# Varying a helical minibinder against a molybdenum transporter subunit

A tyrosine on one of the target's helices offers a binder both a broad aromatic ring and a hydroxyl group, within a site built largely from loops. The target is a molybdenum ABC transporter ATP-binding protein, and the binder is a 65-residue miniprotein with three helices. All structures and changes in binding described here are computed, and none has been checked by measurement.

Target sequence: MIELDIQLTQGTFRLEVSAKFNGKATAIFGPSGAGKTTTLDAIAGLRTPDRGAITIDGRPLFSSAGRINVPTHQRHVGYVPQDVALFPHMNVRRNLLYGRHPGTSPPLERVVSMLEIESLVDREVGALSGGERQRVALGRALMSGPSLLLLDEPLAAVDVPLRRRILPYLERVRDELHLPIVYVSHDRDEVQRLADYVVVLDAGRVTAAGAPSSLLGSNLHPE

Starting binder: GPEETVARGRELAQEAEDADMSGENIEEKAKALHDKLSKLIDDTDDNDAKYLLRRLQHHYVNYVP

That tyrosine is the target's Y98, initially met by the binder's M21, I26 and Y60. The binder's third helix supplies most of the interface, reaching target residues that include D41, L46, R47, Y79 and F87. Each variant is made from the running best and compared with it.

## 1. Y51E and Y63S

Our calculations indicate that Y51E with Y63S strongly disfavors complex formation. Both sit in the third helix, where Y51 hydrogen-bonds to the target's D41 and rests against its L46 and R47, while Y63 only grazes target S144. The variant cannot be placed reliably on the target. Losing Y51 looks the likelier cause, but the pair does not separate the two effects.

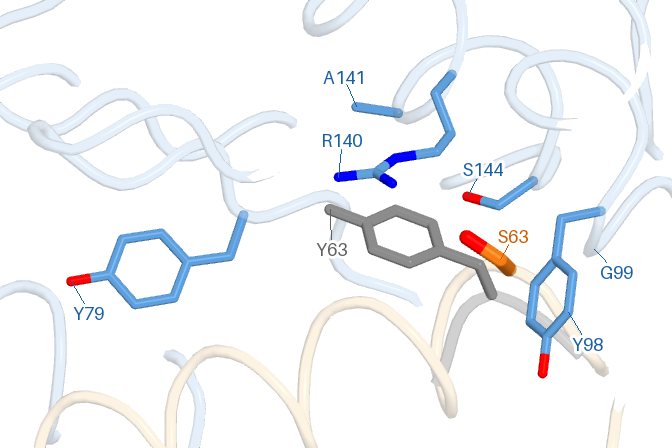
Y63S near target Y79, Y98, R140 and S144, with the old side chain in gray, the new one in orange and target residues in blue. These views use one predicted model apiece and draw its polar contacts as dashes; a bond that most other predictions lack is treated as absent in the text.

## 2. Y51R

The Y51R variant is predicted to bind far less avidly than the running best. Arginine could in principle pair with the target's D41, yet no convincing bound arrangement emerges. It may be that the ring is needed against target L46 and R47, or that a positive charge sits poorly beside R47.

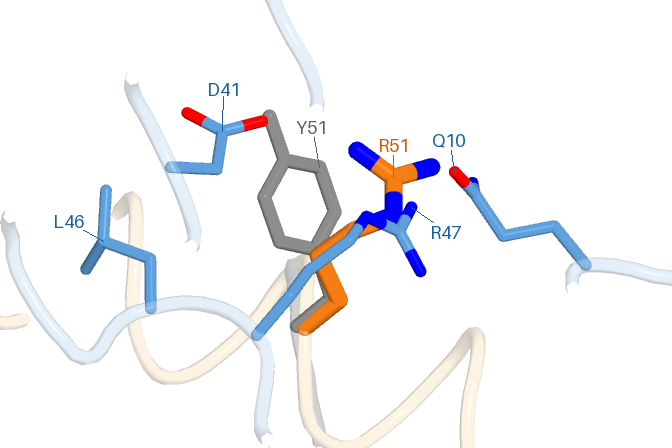
Y51R laid onto the earlier design's pose, beside target Q10, D41, L46 and R47.

## 3. Y60V

Taken on its own, Y60V is predicted to disfavor binding. In the third helix, Y60 lies against the target's F87 and makes a backbone hydrogen bond with its Y98. The valine variant has no dependable pose, though a short, branched side chain plausibly falls short of F87. The starting design remains the running best.

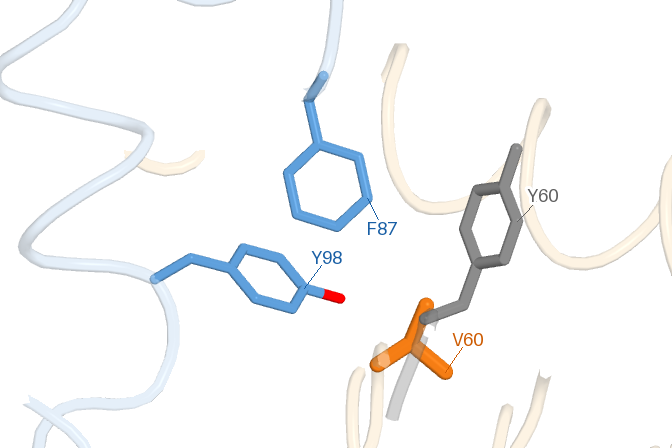
Y60V with target F87 and Y98.

## 4. A16Y

The binder carrying A16Y is predicted to outperform the running best by a wide margin. Alanine at this first-helix position makes no lasting contact, whereas tyrosine reaches the target's Y98 and hydrogen-bonds to it. The gain probably comes from adding a bond where there is no contact to lose. A16Y is carried forward.

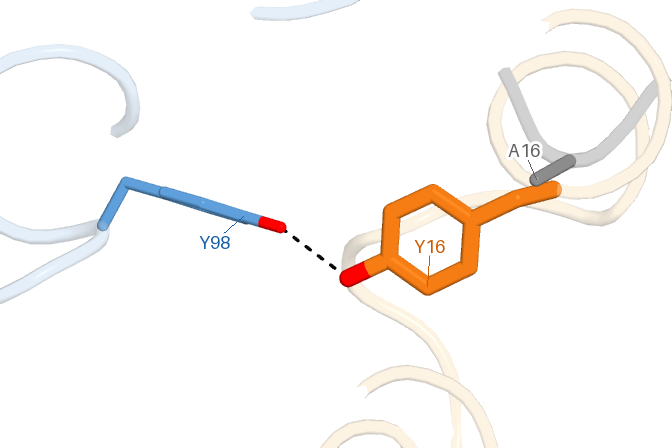
A16Y with target Y98.

## 5. R55V and H59Y

The sequence containing R55V and H59Y is computed to bind much more loosely. In the running best, R55 touches the target's L46 and forms a salt bridge with its D83, while H59, a helical turn along, fits against target A85 and F87. Valine removes a charge and tyrosine adds bulk, but with no trustworthy model of the complex, either or both could be responsible.

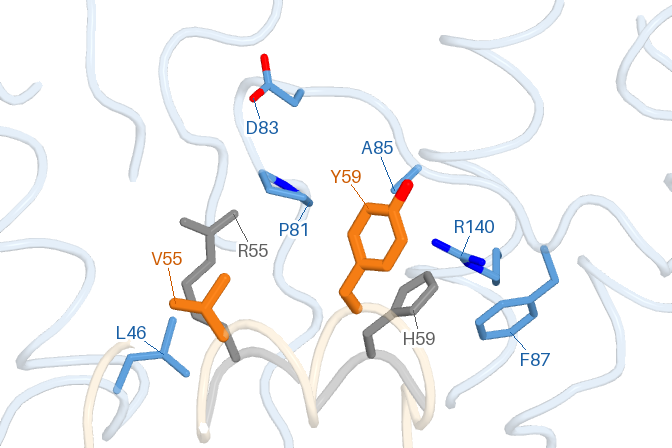
R55V and H59Y among target L46, D83, A85 and F87.

## 6. E17N

In silico, E17N is expected to lower affinity. The binder's E17, in the first helix, leans on H89 in a target loop, and asparagine keeps no regular contact there. Its shorter reach and lack of charge may both matter.

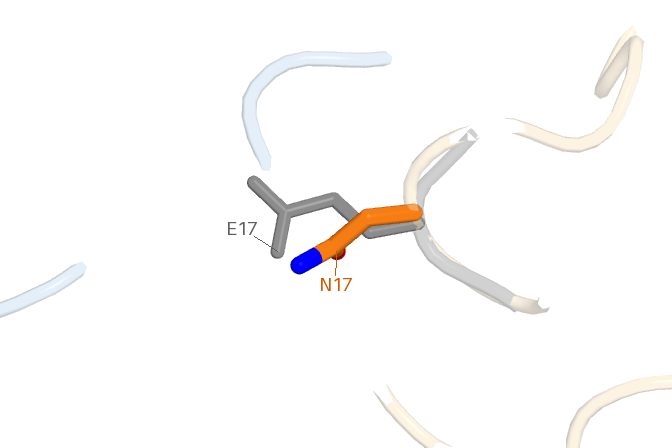
E17N with the old binder laid onto the new pose and no target residue near enough to draw.

## 7. E17K

Our calculations indicate that E17K strongly disfavors complex formation. Lysine only brushes the target's H89, and the binder's R55, H58 and Y60 lose their packing against target L46, T72 and F87, respectively. Reversing this charge seems to disturb how the third helix sits as well.

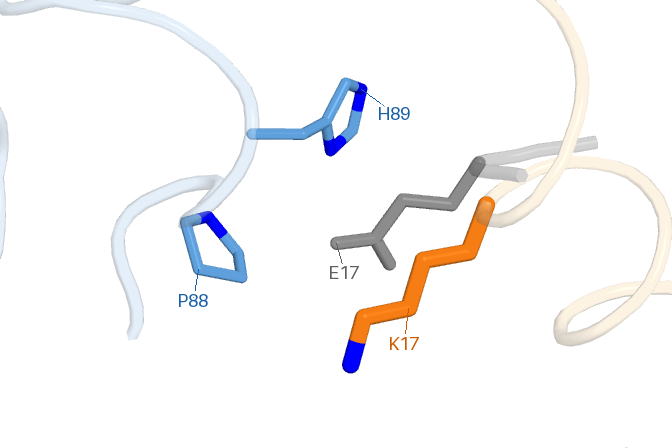
E17K beside target P88 and H89.

## 8. E17Q

The E17Q variant is predicted to bind less avidly than the running best. Glutamine still rests on the target's H89, although the binder's Y63 loses contact with target Y98. Because glutamine is nearly the same shape as glutamate, the series suggests that the negative charge matters: both neutral amides hurt, and a positive charge hurts more. E17 stays.

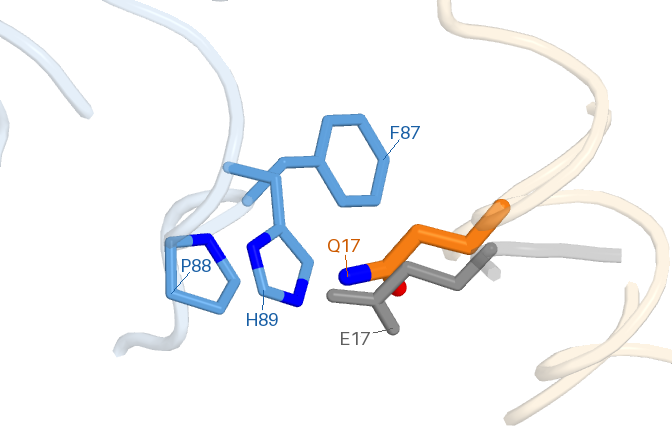
E17Q beside target F87, P88 and H89.

## 9. P65L

On its own, P65L appears in the models to favor binding. Proline at the binder's C-terminus hardly reaches the target's H73, while leucine settles against it. The binder's N62 also gains packing and a hydrogen bond with target T72, and its Y63 gains a backbone hydrogen bond with target H101.

In exchange, binder H58 and Y63 lose their contacts with target T72 and G99, respectively. A longer, less constrained residue may let the end of the helix seat itself better. P65L joins A16Y in the running best.

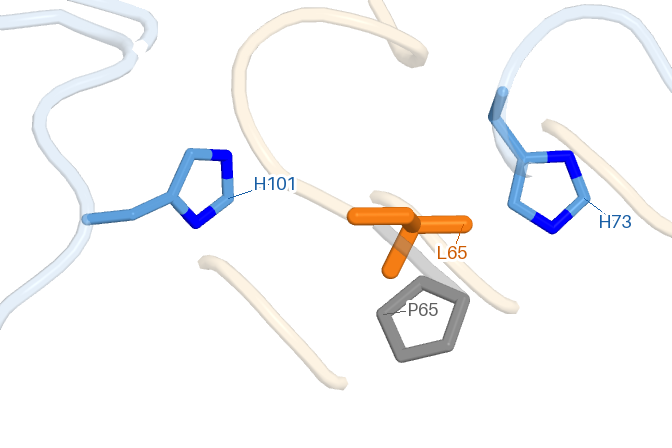
P65L with target H73 and H101.

## 10. Y63F

The binder carrying Y63F is predicted to roughly match the running best. Phenylalanine keeps the backbone hydrogen bond with the target's H101 and the contact with its S144, but gives up packing against target Y98 and R140. Meanwhile, binder N62 gains a hydrogen bond to the backbone of target H73. The hydroxyl at position 63 seems dispensable, but the mutation is not kept.

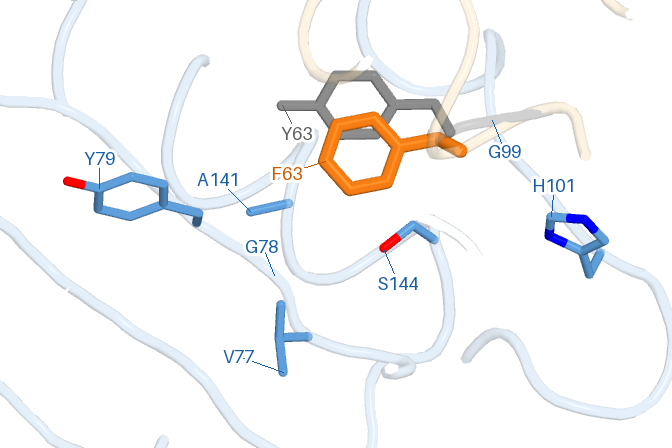
Y63F among target Y79, G99, H101 and S144.

## 11. R54V and N62Q

The sequence containing R54V and N62Q is expected to bind much more loosely. Valine still touches the target's L46 but lacks arginine's hydrogen bond to target T48. Glutamine, one carbon longer than asparagine, loses the bond to target T72 and merely skims nearby H73, V77 and Y79.

The hydrogen bond from binder H34 to target H73 also goes, as does the salt bridge from binder D48 to target R47. A new contact between binder H58 and target L46 apparently cannot offset these polar losses, and neither third-helix mutation can be blamed alone.

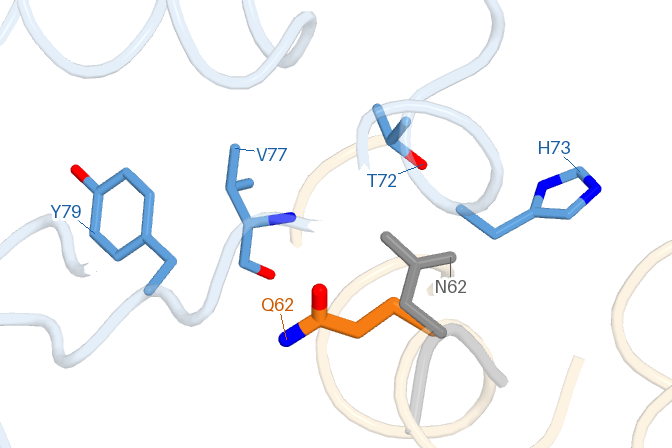
N62Q with target T72, H73, V77 and Y79.

## 12. Y60K and Y63F

In silico, Y60K with Y63F is expected to lower affinity. Lysine preserves the contact with the target's F87, and both positions keep their backbone hydrogen bonds. Elsewhere, binder Y16 and E17 gain packing against target Y98 and F87, while binder H59 and N62 lose theirs against target F87 and T72. Since Y63F alone is about neutral, Y60K is the likelier cause, perhaps because a flexible, charged chain is a poor substitute for a ring beside F87.

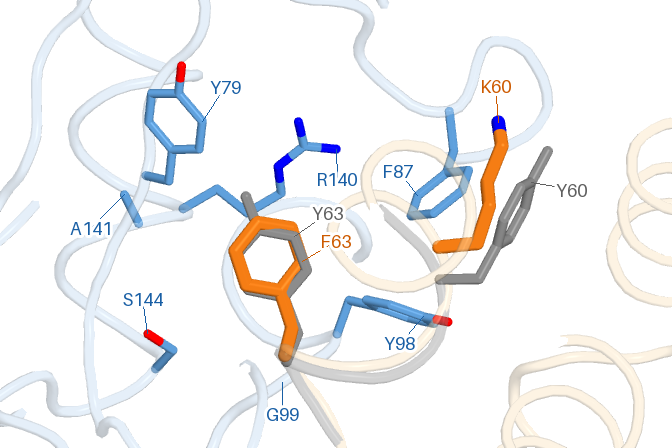
Y60K and Y63F among target F87, Y98, R140 and S144.

## 13. R55K

Our calculations indicate that R55K is about neutral toward complex formation. Arginine's salt bridge with the target's D83 disappears, and lysine makes only glancing contact with target L46. That bridge may contribute little, or a positive charge nearby may be enough. The running best keeps R55.

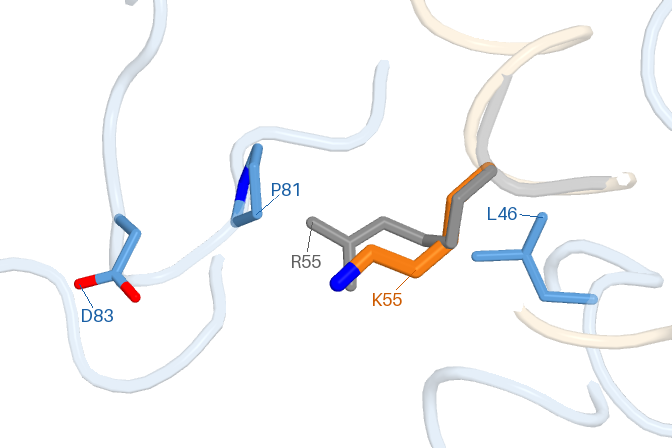
R55K with target L46, P81 and D83.

## 14. D48H

The D48H variant is expected to bind about as well as the running best. Aspartate, early in the third helix, forms a salt bridge with the target's R47, which histidine scarcely meets. Ion pairs often gain little over contact with water, which could explain the indifference. D48 stays.

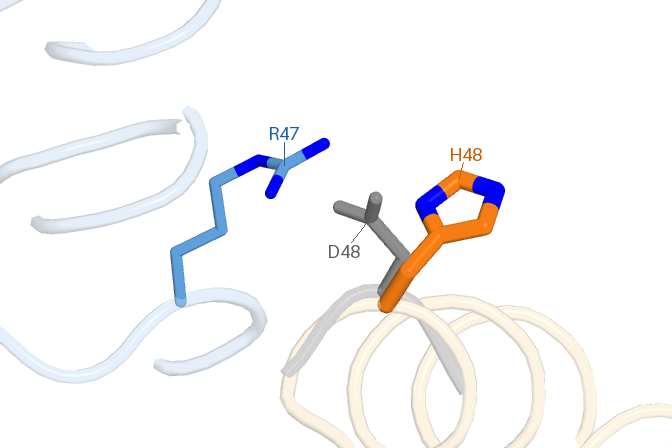
D48H with target R47.

## 15. Y63P and V64I

Taken together, Y63P and V64I are predicted to favor binding. At the end of the third helix, proline gives up tyrosine's contacts with the target's R140 and S144, yet still meets target Y98 and keeps the backbone hydrogen bond with target H101. Isoleucine lies against Y98, as valine does.

The contacts do not explain the gain. Proline might steady the backbone, or isoleucine might fill the space better, but neither is tested alone. Both are carried forward.

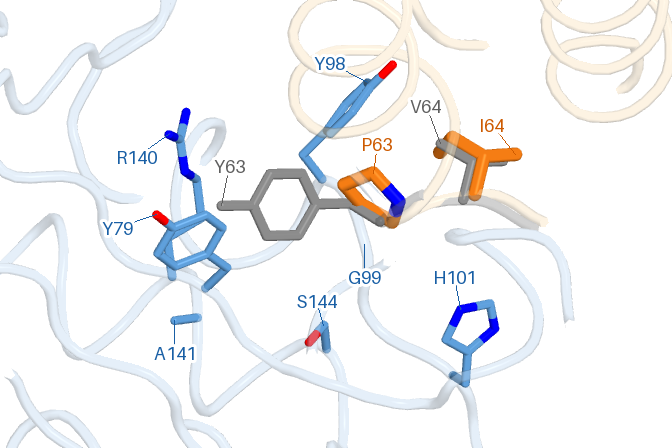
Y63P and V64I among target Y98, H101, R140 and S144.

## 16. Y16H and M21W

The binder carrying Y16H and M21W is predicted to underperform the running best. Histidine keeps the hydrogen bond to the target's Y98. In the loop after the first helix, methionine nestles among target F87, M90 and Y98, whereas tryptophan meets M90 and R94, and the binder's D20 loses its salt bridge to that arginine. The rigid ring may fit less well than flexible methionine, although a cost from Y16H cannot be excluded.

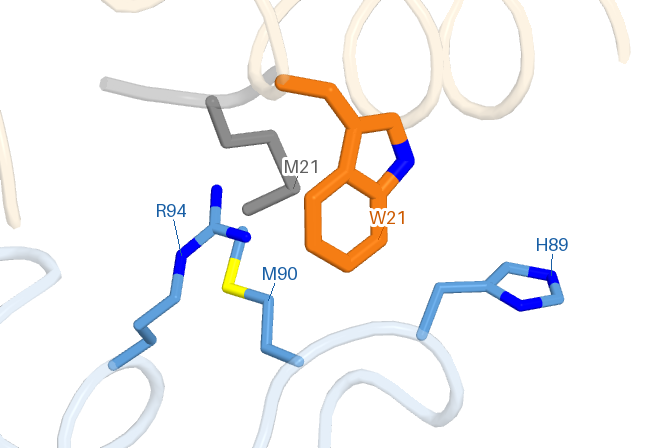
M21W near target H89, M90 and R94, with the old binder laid onto the new pose.

## 17. Y51Q

The sequence containing Y51Q is computed to bind more loosely. Glutamine stays against the target's L46 and R47 but loses both the hydrogen bond and the packing with target D41. Alongside the glutamate and arginine variants, this suggests that tyrosine suits the spot by combining a flat, uncharged surface with a well-placed hydroxyl.

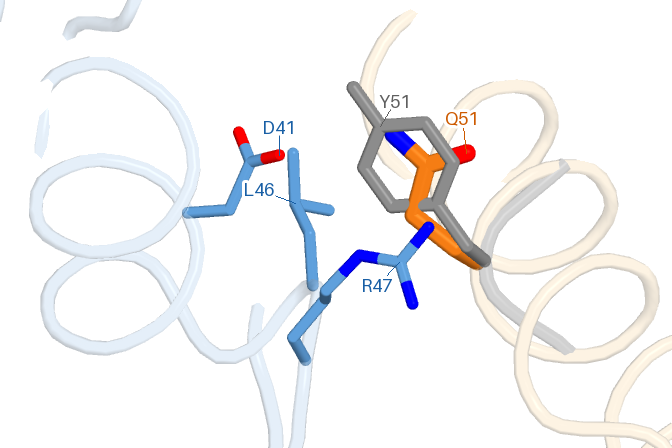
Y51Q with target D41, L46 and R47.

## What this target wants from a binder

The best design overall carries A16Y, Y63P, V64I and P65L. It is predicted to bind far better than the start, with a confidently modelled interface.

Final binder: GPEETVARGRELAQEYEDADMSGENIEEKAKALHDKLSKLIDDTDDNDAKYLLRRLQHHYVNPIL

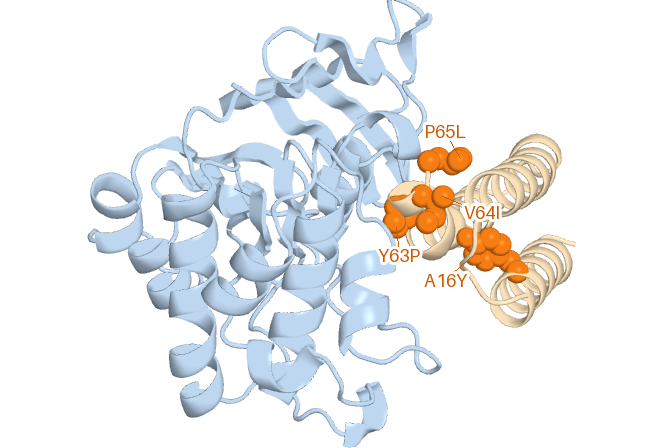
The final complex, with the target in pale blue, the binder in pale orange and side chains that differ from the start as orange spheres.

The predictions favor a third helix anchored by two tyrosines: Y51 against the target's D41, L46 and R47, and Y60 against its F87. They also favor surrounding target Y98, with a hydrogen bond from binder Y16 and nonpolar contacts from M21, P63 and I64. Binder position 17 does best with glutamate facing target H89, and position 65 with leucine against target H73.

The binder's M21, R54, H59 and N62 are reasonable to preserve, although the evidence for each comes only from paired mutations. There is more freedom elsewhere, since histidine at 48, lysine at 55 and phenylalanine at 63 each leave predicted binding about the same.

The predictions argue against replacing the rings at binder positions 51 and 60 with small, polar or charged side chains, and against neutralizing or, especially, reversing the charge at position 17.